The target is an Immunity protein 35 domain-containing protein from Streptomyces.

Target sequence: MISEEQARLIAEEFLQESKRPTEPELAINWNRARVKEGILIAPYNSAEFLSTGENQLLDCWPILVDLASGQARFGELEERPFWKGA

Starting binder sequence: SALLQRYVNQLDRLAAFAAFLMKKFNALSPSKENRDFRREILRQILQAARQMDSDIKKVAPFGDQKILRKFQGLIREVMRFLSSHGVGLGSNL

Predicted starting complex, target first:
């Protein structure tokens, strides 16, 4: 079991470790992040999109951090009803 | 130029994403059970195609015919896929 603060640090590290060299600068949108069913849902995009609304990346499905295990992964398209936030 | 390379990187990413989505769509049966998910995938392919169309227009003034021809070919493939499922750039999904 990890804290939300620890989970946020895990998500930040996971994003930067997963970044490919050809990608623009990436950032987590903490204003939209939330915990649901023991999972931190951390949406991300390009830093440019988050600051200006321009050049949105379309394949940025949220980082999911399990608060019980501390494991991070990207969400999958099939899981969209869980992480979209309705 | 750095700006051209940025658009090329964006278009490569969009084309790869569209190709991934088209493959995922084709793996799903057209059953009632898959209807909403198949429609959501089409919506995302359409969104990618719209951004590709926009970015190709930004690339054209640079005059690199190899780059332009590549992405015009890629978007044409995506548009043929969408059209085969009754979707065009102006569609609402």

All the structures and outcomes that follow are computed predictions, and none has been measured.

## Trial 1: Glu40

The first edit changes the binder's glutamate 40 to aspartate. Glu40, on helix 2, lies against the target's Arg80 and forms a salt bridge with it. The variant ranks far worse than the starting design, which remains the current lead. It cannot be placed reliably on the target. Aspartate keeps the charge but is one carbon shorter, so in these surroundings it may reach Arg80 poorly.

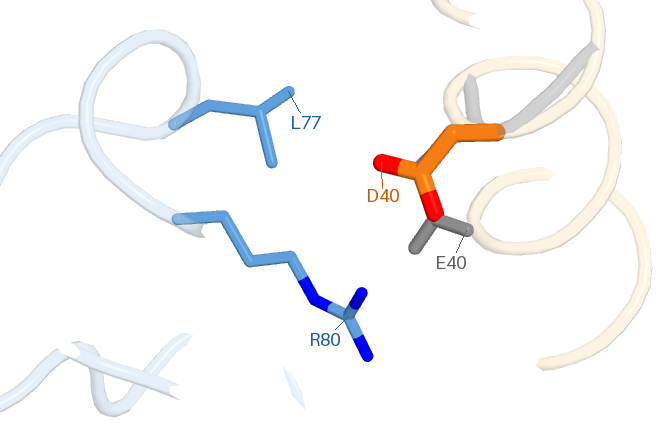
Glutamate 40 to aspartate, overlaid on the earlier pose, with the old side chain gray, the new one orange, and target residues Leu77 and Arg80 blue. These views use one predicted model apiece and draw its polar contacts as dashes; only those that persist from model to model count as bonds in the text.

## Trial 2: Phe37

Also on helix 2, the binder's Phe37 rests on the target's Leu77 and Glu78. Changing phenylalanine 37 to isoleucine is predicted to be very damaging, and the edit is dropped. No dependable complex emerges. Isoleucine is still hydrophobic, but it is shorter and branches near the backbone, so it probably cannot cover the same surface.

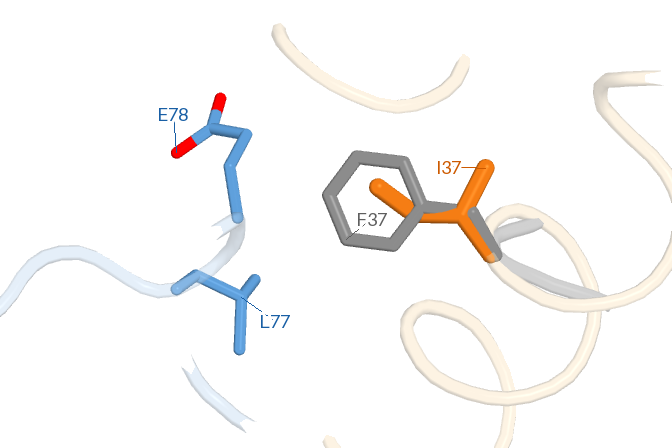
Phenylalanine 37 to isoleucine, superimposed on the earlier pose beside target Leu77 and Glu78.

## Trial 3: Gln47

This trial takes glutamine 47 to arginine, where the binder's helix 2 meets Leu58 in a target loop. The variant is predicted to bind better and becomes the current lead. Arg47 leans on Leu58 just as glutamine did, so the contacts do not explain the gain.

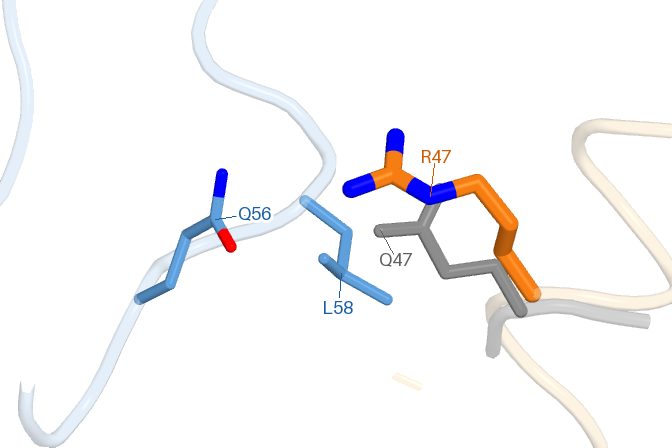
Glutamine 47 to arginine, with target Gln56 and Leu58.

## Trial 4: Leu14

The binder's Leu14 touches the same target Leu58 from helix 1, and the edit is leucine 14 to tyrosine. The calculation strongly disfavors it, so leucine stays.

Tyr14 keeps the Leu58 contact and adds a hydrogen bond to the backbone of target Gln56. The binder's Gln44 and Gln51 also settle against target Leu77 and Leu58, respectively, but its Phe17 loses touch with Leu58. The larger ring may disrupt a close hydrophobic fit that is worth more than the added contacts.

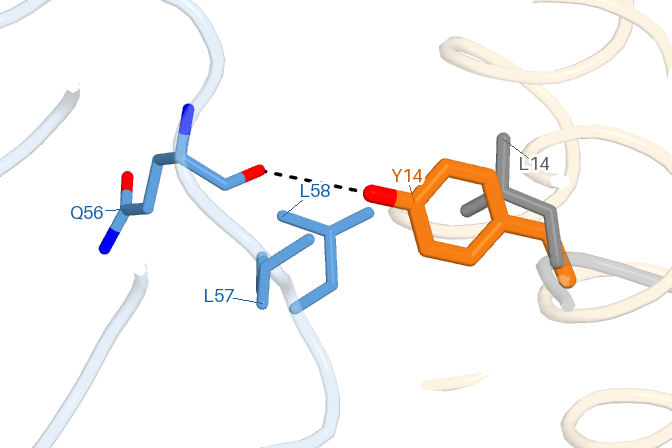
Leucine 14 to tyrosine, with target Gln56, Leu57 and Leu58.

## Trial 5: Arg47 and Glu77

Two binder edits come together: arginine 47 to glutamine, restoring the original residue against target Leu58, and glutamate 77 to alanine, at a helix 3 position with no lasting target contact. The pair ranks about level with the current lead and is not kept.

Gln47 still meets Leu58, Ala77 stays out of the interface, and the binder's Lys24 gains contact with target Leu77. Either arginine's advantage is modest or alanine offsets its loss; the trial cannot separate the two.

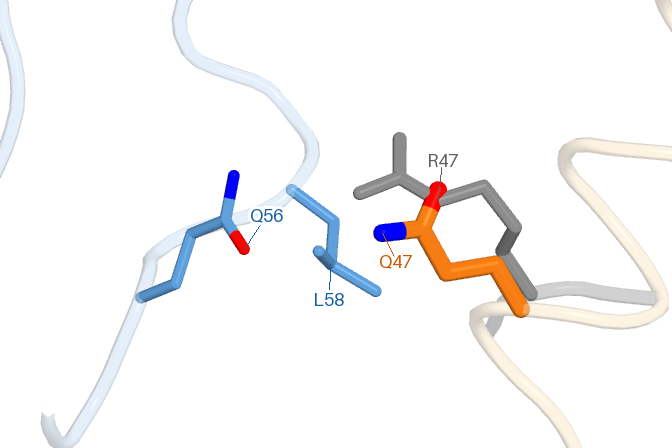
Arginine 47 to glutamine, with target Gln56 and Leu58.

## Trial 6: Leu21

On helix 1, the binder's Leu21 only grazes the target's Leu77. With leucine 21 changed to glutamate, the design is predicted to bind far worse and is set aside. Its position on the target becomes uncertain. A charge is probably costly beside this hydrophobic patch, and leucine may also help hold the binder's helices together.

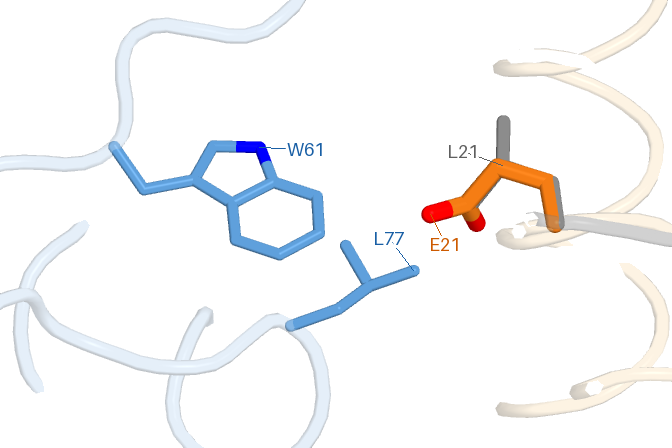
Leucine 21 to glutamate, overlaid on the earlier pose near target Trp61 and Leu77.

## Trial 7: Arg13 and Phe17

The edits are arginine 13 to valine and phenylalanine 17 to methionine, both on binder helix 1. Arg13 lies against the target's Glu23, Leu57 and Asp59 and forms salt bridges with both acids, though it is also near the like-charged target Arg20. Phe17 covers the target's Leu58, Asp59 and Trp61.

Together they rank far worse, and neither is retained. No convincing bound arrangement is found. Losing the salt bridges or the aromatic ring could each account for this.

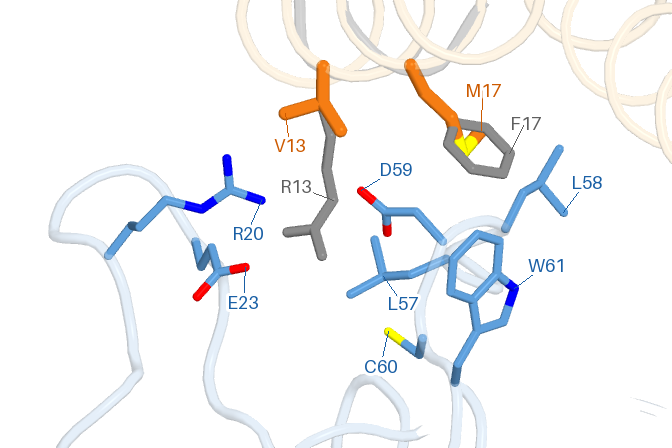
Arginine 13 to valine and phenylalanine 17 to methionine, overlaid on the earlier pose, with target residues including Glu23, Leu58, Asp59 and Trp61.

## Trial 8: Arg13 and Glu40

Here the binder changes arginine 13 to tryptophan and glutamate 40 to lysine. Arg13 pairs with the target's Glu23 and Asp59, and Glu40 with the target's Arg80. The combination is heavily disfavored by the calculation and is discarded. It gives no trustworthy complex. Tryptophan cannot form salt bridges, and lysine would put a positive charge beside Arg80, so either edit could be responsible.

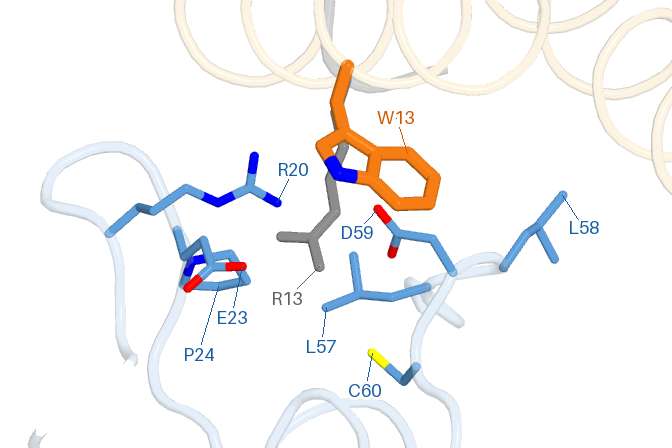
Arginine 13 to tryptophan, superimposed on the earlier pose, with target residues including Arg20, Glu23, Leu57 and Asp59.

## Trial 9: Arg6

Near the start of helix 1, the binder's Arg6 forms a salt bridge with the target's Glu48. Changing arginine 6 to lysine is predicted to be advantageous, and the edit joins Arg47 in the current lead. Lys6 makes the same salt bridge. Its smaller charged group may fit more easily, but the contacts show no clear reason.

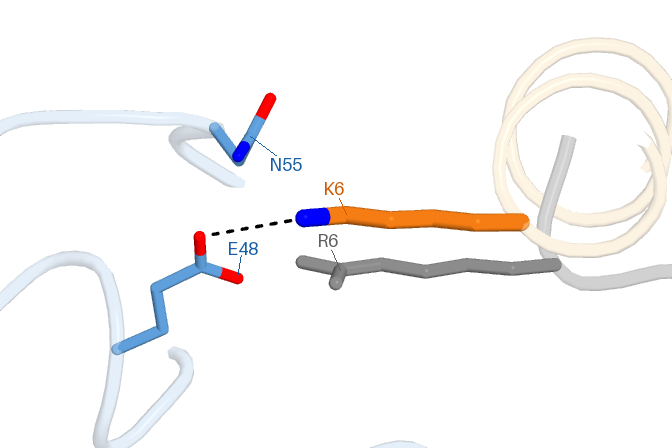
Arginine 6 to lysine, with target Glu48 and Asn55.

## Trial 10: Arg13

The same exchange is made further along the binder's helix 1: arginine 13 to lysine. In the current lead, Arg13 lies against target Leu57 and Asp59 and forms a salt bridge with the latter. Predicted binding is far worse, so arginine stays.

The variant has no well-defined position on the target. Positive charge alone seems insufficient here; the site probably depends on arginine's flat guanidinium group, which can both lie against neighbors and donate several hydrogen bonds.

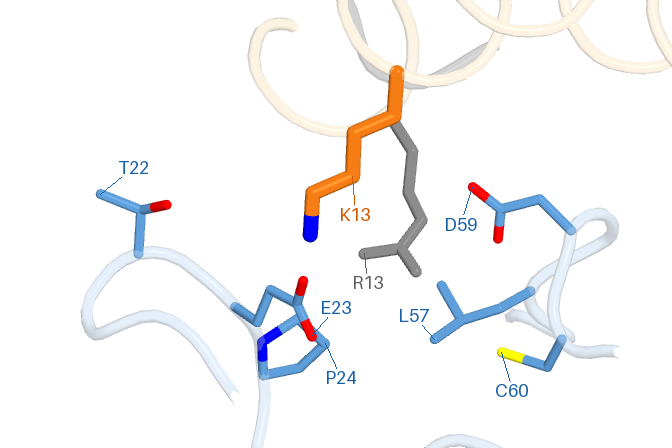
Arginine 13 to lysine, overlaid on the earlier pose, with target residues including Glu23, Leu57 and Asp59.

## Trial 11: Glu40 and Gln51

This trial combines glutamate 40 to arginine with glutamine 51 to methionine on binder helix 2. Glu40 pairs with target Arg80, while Gln51 only brushes target Leu58. The result ranks far worse, leaving the current lead unchanged. The complex is too uncertain to show new contacts. Repulsion between Arg40 and Arg80 is a likely cause, although the methionine's share is unknown.

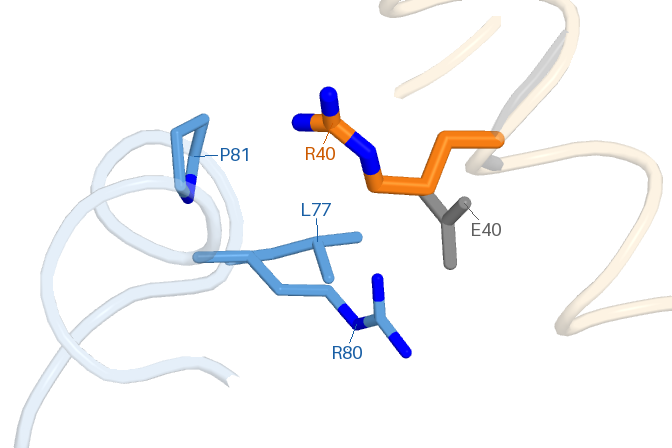
Glutamate 40 to arginine, superimposed on the earlier pose beside target Leu77, Arg80 and Pro81.

## Trial 12: Gln44 and Asp55

Again on binder helix 2, the edits are glutamine 44 to leucine and aspartate 55 to lysine. Gln44 makes glancing contact with target Leu77 and Arg80, and Asp55 has no consistent partner. The calculation favors the pair, and both enter the current lead.

Leu44 now rests on Arg80, and Lys55 hydrogen bonds to target Asn55. Elsewhere, the binder's Lys24 and Ile41 close onto target Leu77, and its Arg47 hydrogen bonds to target Gln56. Binder Glu40 stops lying against Arg80 but keeps the salt bridge. Leucine plausibly suits the hydrocarbon stem of Arg80, while lysine has reach that aspartate lacks, but neither edit can be credited alone.

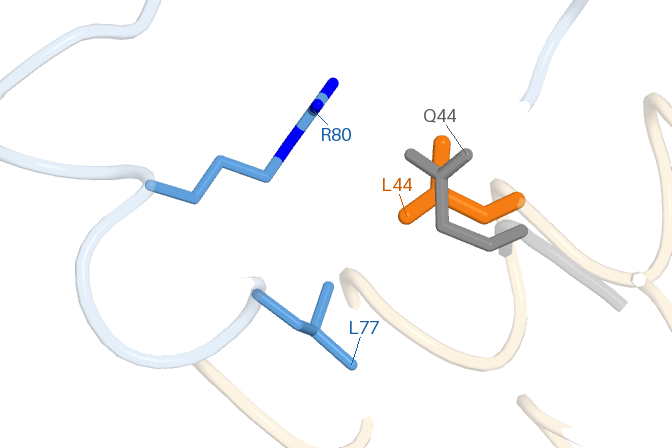
Glutamine 44 to leucine, with target Leu77 and Arg80.

## Trial 13: Phe37

The edit is phenylalanine 37 to methionine, where the binder covers target Leu77 and Glu78. It is predicted to be tolerated, with no real gain, so Phe37 stays. Met37 touches both of the same residues. Compared with isoleucine, tried in an earlier design, this suggests that reach and shape matter more than aromatic character.

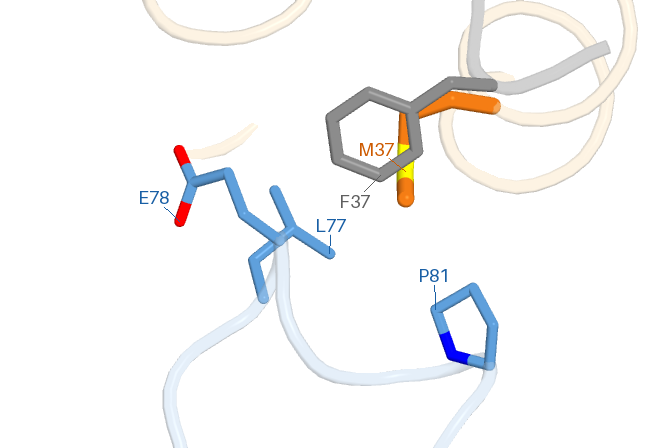
Phenylalanine 37 to methionine, with target Leu77, Glu78 and Pro81.

## Trial 14: Gln10

The binder's Gln10, on helix 1, just reaches the target's Asn55. Changing glutamine 10 to tryptophan gives a design that ranks worse and is not carried forward. Trp10 spreads across target Asn55, Gln56 and Leu57, so the added contact does not explain the result. Perhaps the ring screens polar groups from water without replacing their hydrogen bonds.

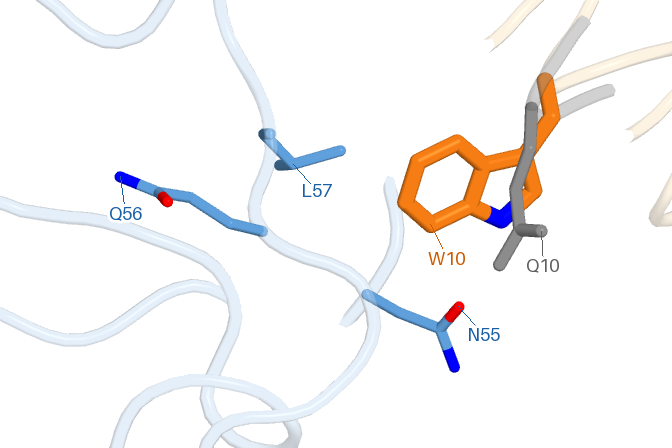
Glutamine 10 to tryptophan, with target Asn55, Gln56 and Leu57.

## Trial 15: Lys55

Next comes lysine 55 to histidine, at the binder residue that hydrogen bonds to target Asn55. The variant is predicted to bind about as well, and the current lead keeps lysine. His55 scarcely reaches Asn55, but the binder's Gln51 gains a hydrogen bond to the backbone of target Gln56. One bond may compensate for the other, or the lysine's bond may contribute little.

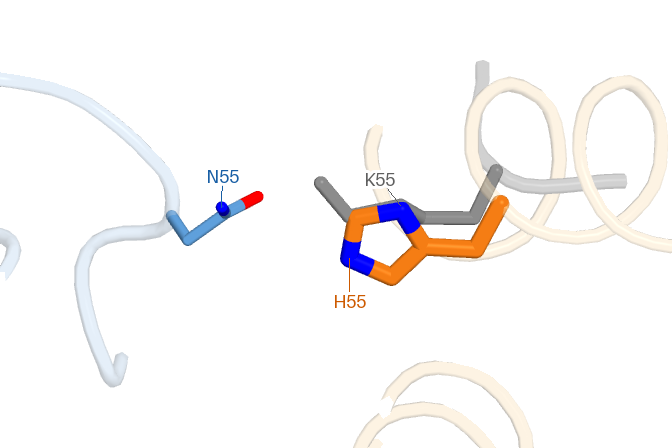
Lysine 55 to histidine, with target Asn55.

## Trial 16: Leu74

On binder helix 3, Leu74 has no persistent contact with the target. The calculation is essentially indifferent to changing leucine 74 to lysine, and the edit is not adopted. Lys74 finds no target partner either, which probably explains why so different a side chain matters so little.

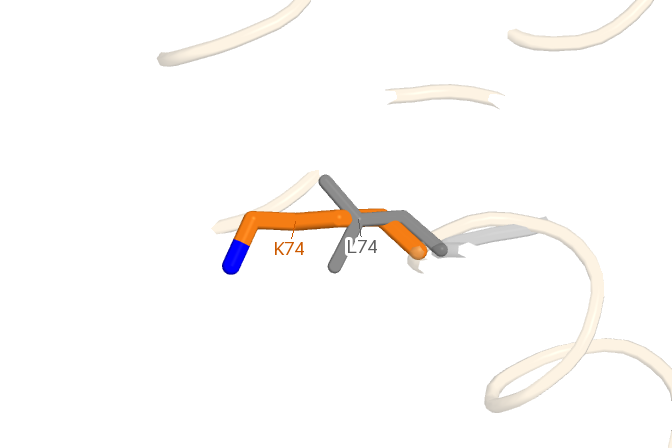
Leucine 74 to lysine, with no target residue near enough to draw.

## Trial 17: Glu40 and Leu44

The binder edits are glutamate 40 to aspartate and leucine 44 to methionine. Glu40 now forms salt bridges with target Arg80 and Lys84, and Leu44 rests on Arg80. The variant ranks about the same, so the current lead stands.

Asp40 keeps only the Arg80 bridge, while Met44 touches target Leu77 as well as Arg80. The aspartate that was predicted to be so damaging in trial 1 can therefore reach its partner here. Methionine or the edits already adopted may supply support that was missing then.

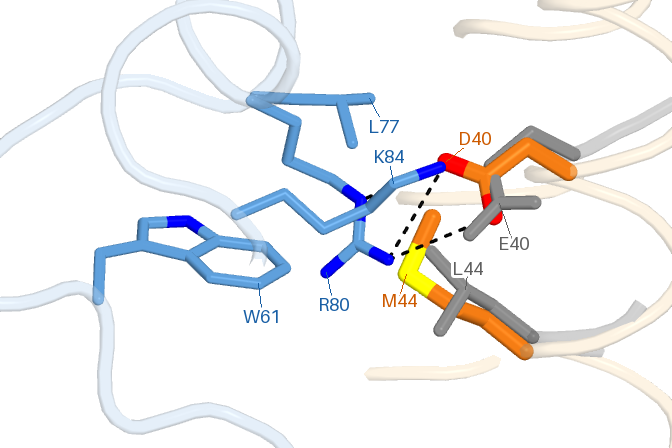
Leucine 44 to methionine and glutamate 40 to aspartate, with target Trp61, Leu77, Arg80 and Lys84.

## The resulting design

The best design is the one from trial 12, carrying arginine 6 to lysine, glutamine 44 to leucine, glutamine 47 to arginine and aspartate 55 to lysine. It ranks far better than the start, and its interface is predicted with confidence.

Final binder sequence: SALLQKYVNQLDRLAAFAAFLMKKFNALSPSKENRDFRREILRLILRAARQMDSKIKKVAPFGDQKILRKFQGLIREVMRFLSSHGVGLGSNL

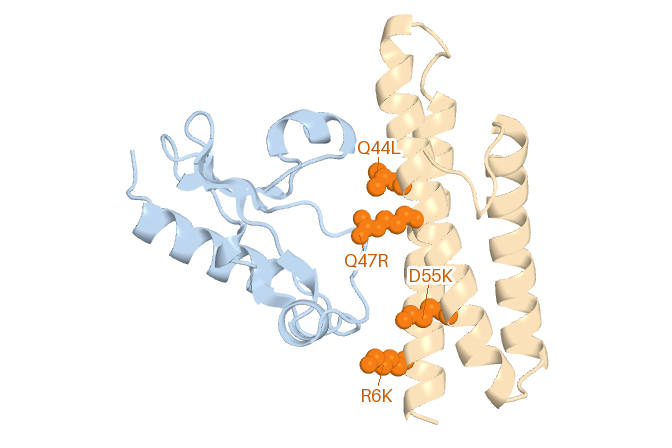
The final complex, with the target pale blue, the binder pale orange, and side chains that differ from the start as orange spheres.

The predictions favor a binder whose first two helices cover two hydrophobic patches and pair with the charges beside them. At the target loop containing Leu58 and Trp61, the binder's Leu14 and Phe17 provide the hydrophobic fit, joined on Leu58 by its Arg47 and Gln51. Next to them, position 13 wants arginine to meet target Glu23 and Asp59, whereas position 6 prefers lysine opposite target Glu48.

Around target Leu77, the favored designs have hydrophobic side chains at binder positions 21, 37 and 41, with phenylalanine or methionine at 37. Binder Lys24 pairs with target Glu78, and an acid at position 40, most safely glutamate, pairs with target Arg80 and Lys84. Leucine at 44 and lysine at 55 are favored together, though histidine serves about equally at 55.

The predictions argue against lysine at binder position 13, a negative charge at 21, a short branched residue at 37, and tryptophan at 10 or tyrosine at 14, even though those rings add contacts. A positive charge at 40 also looks best avoided, although it appears only alongside other edits.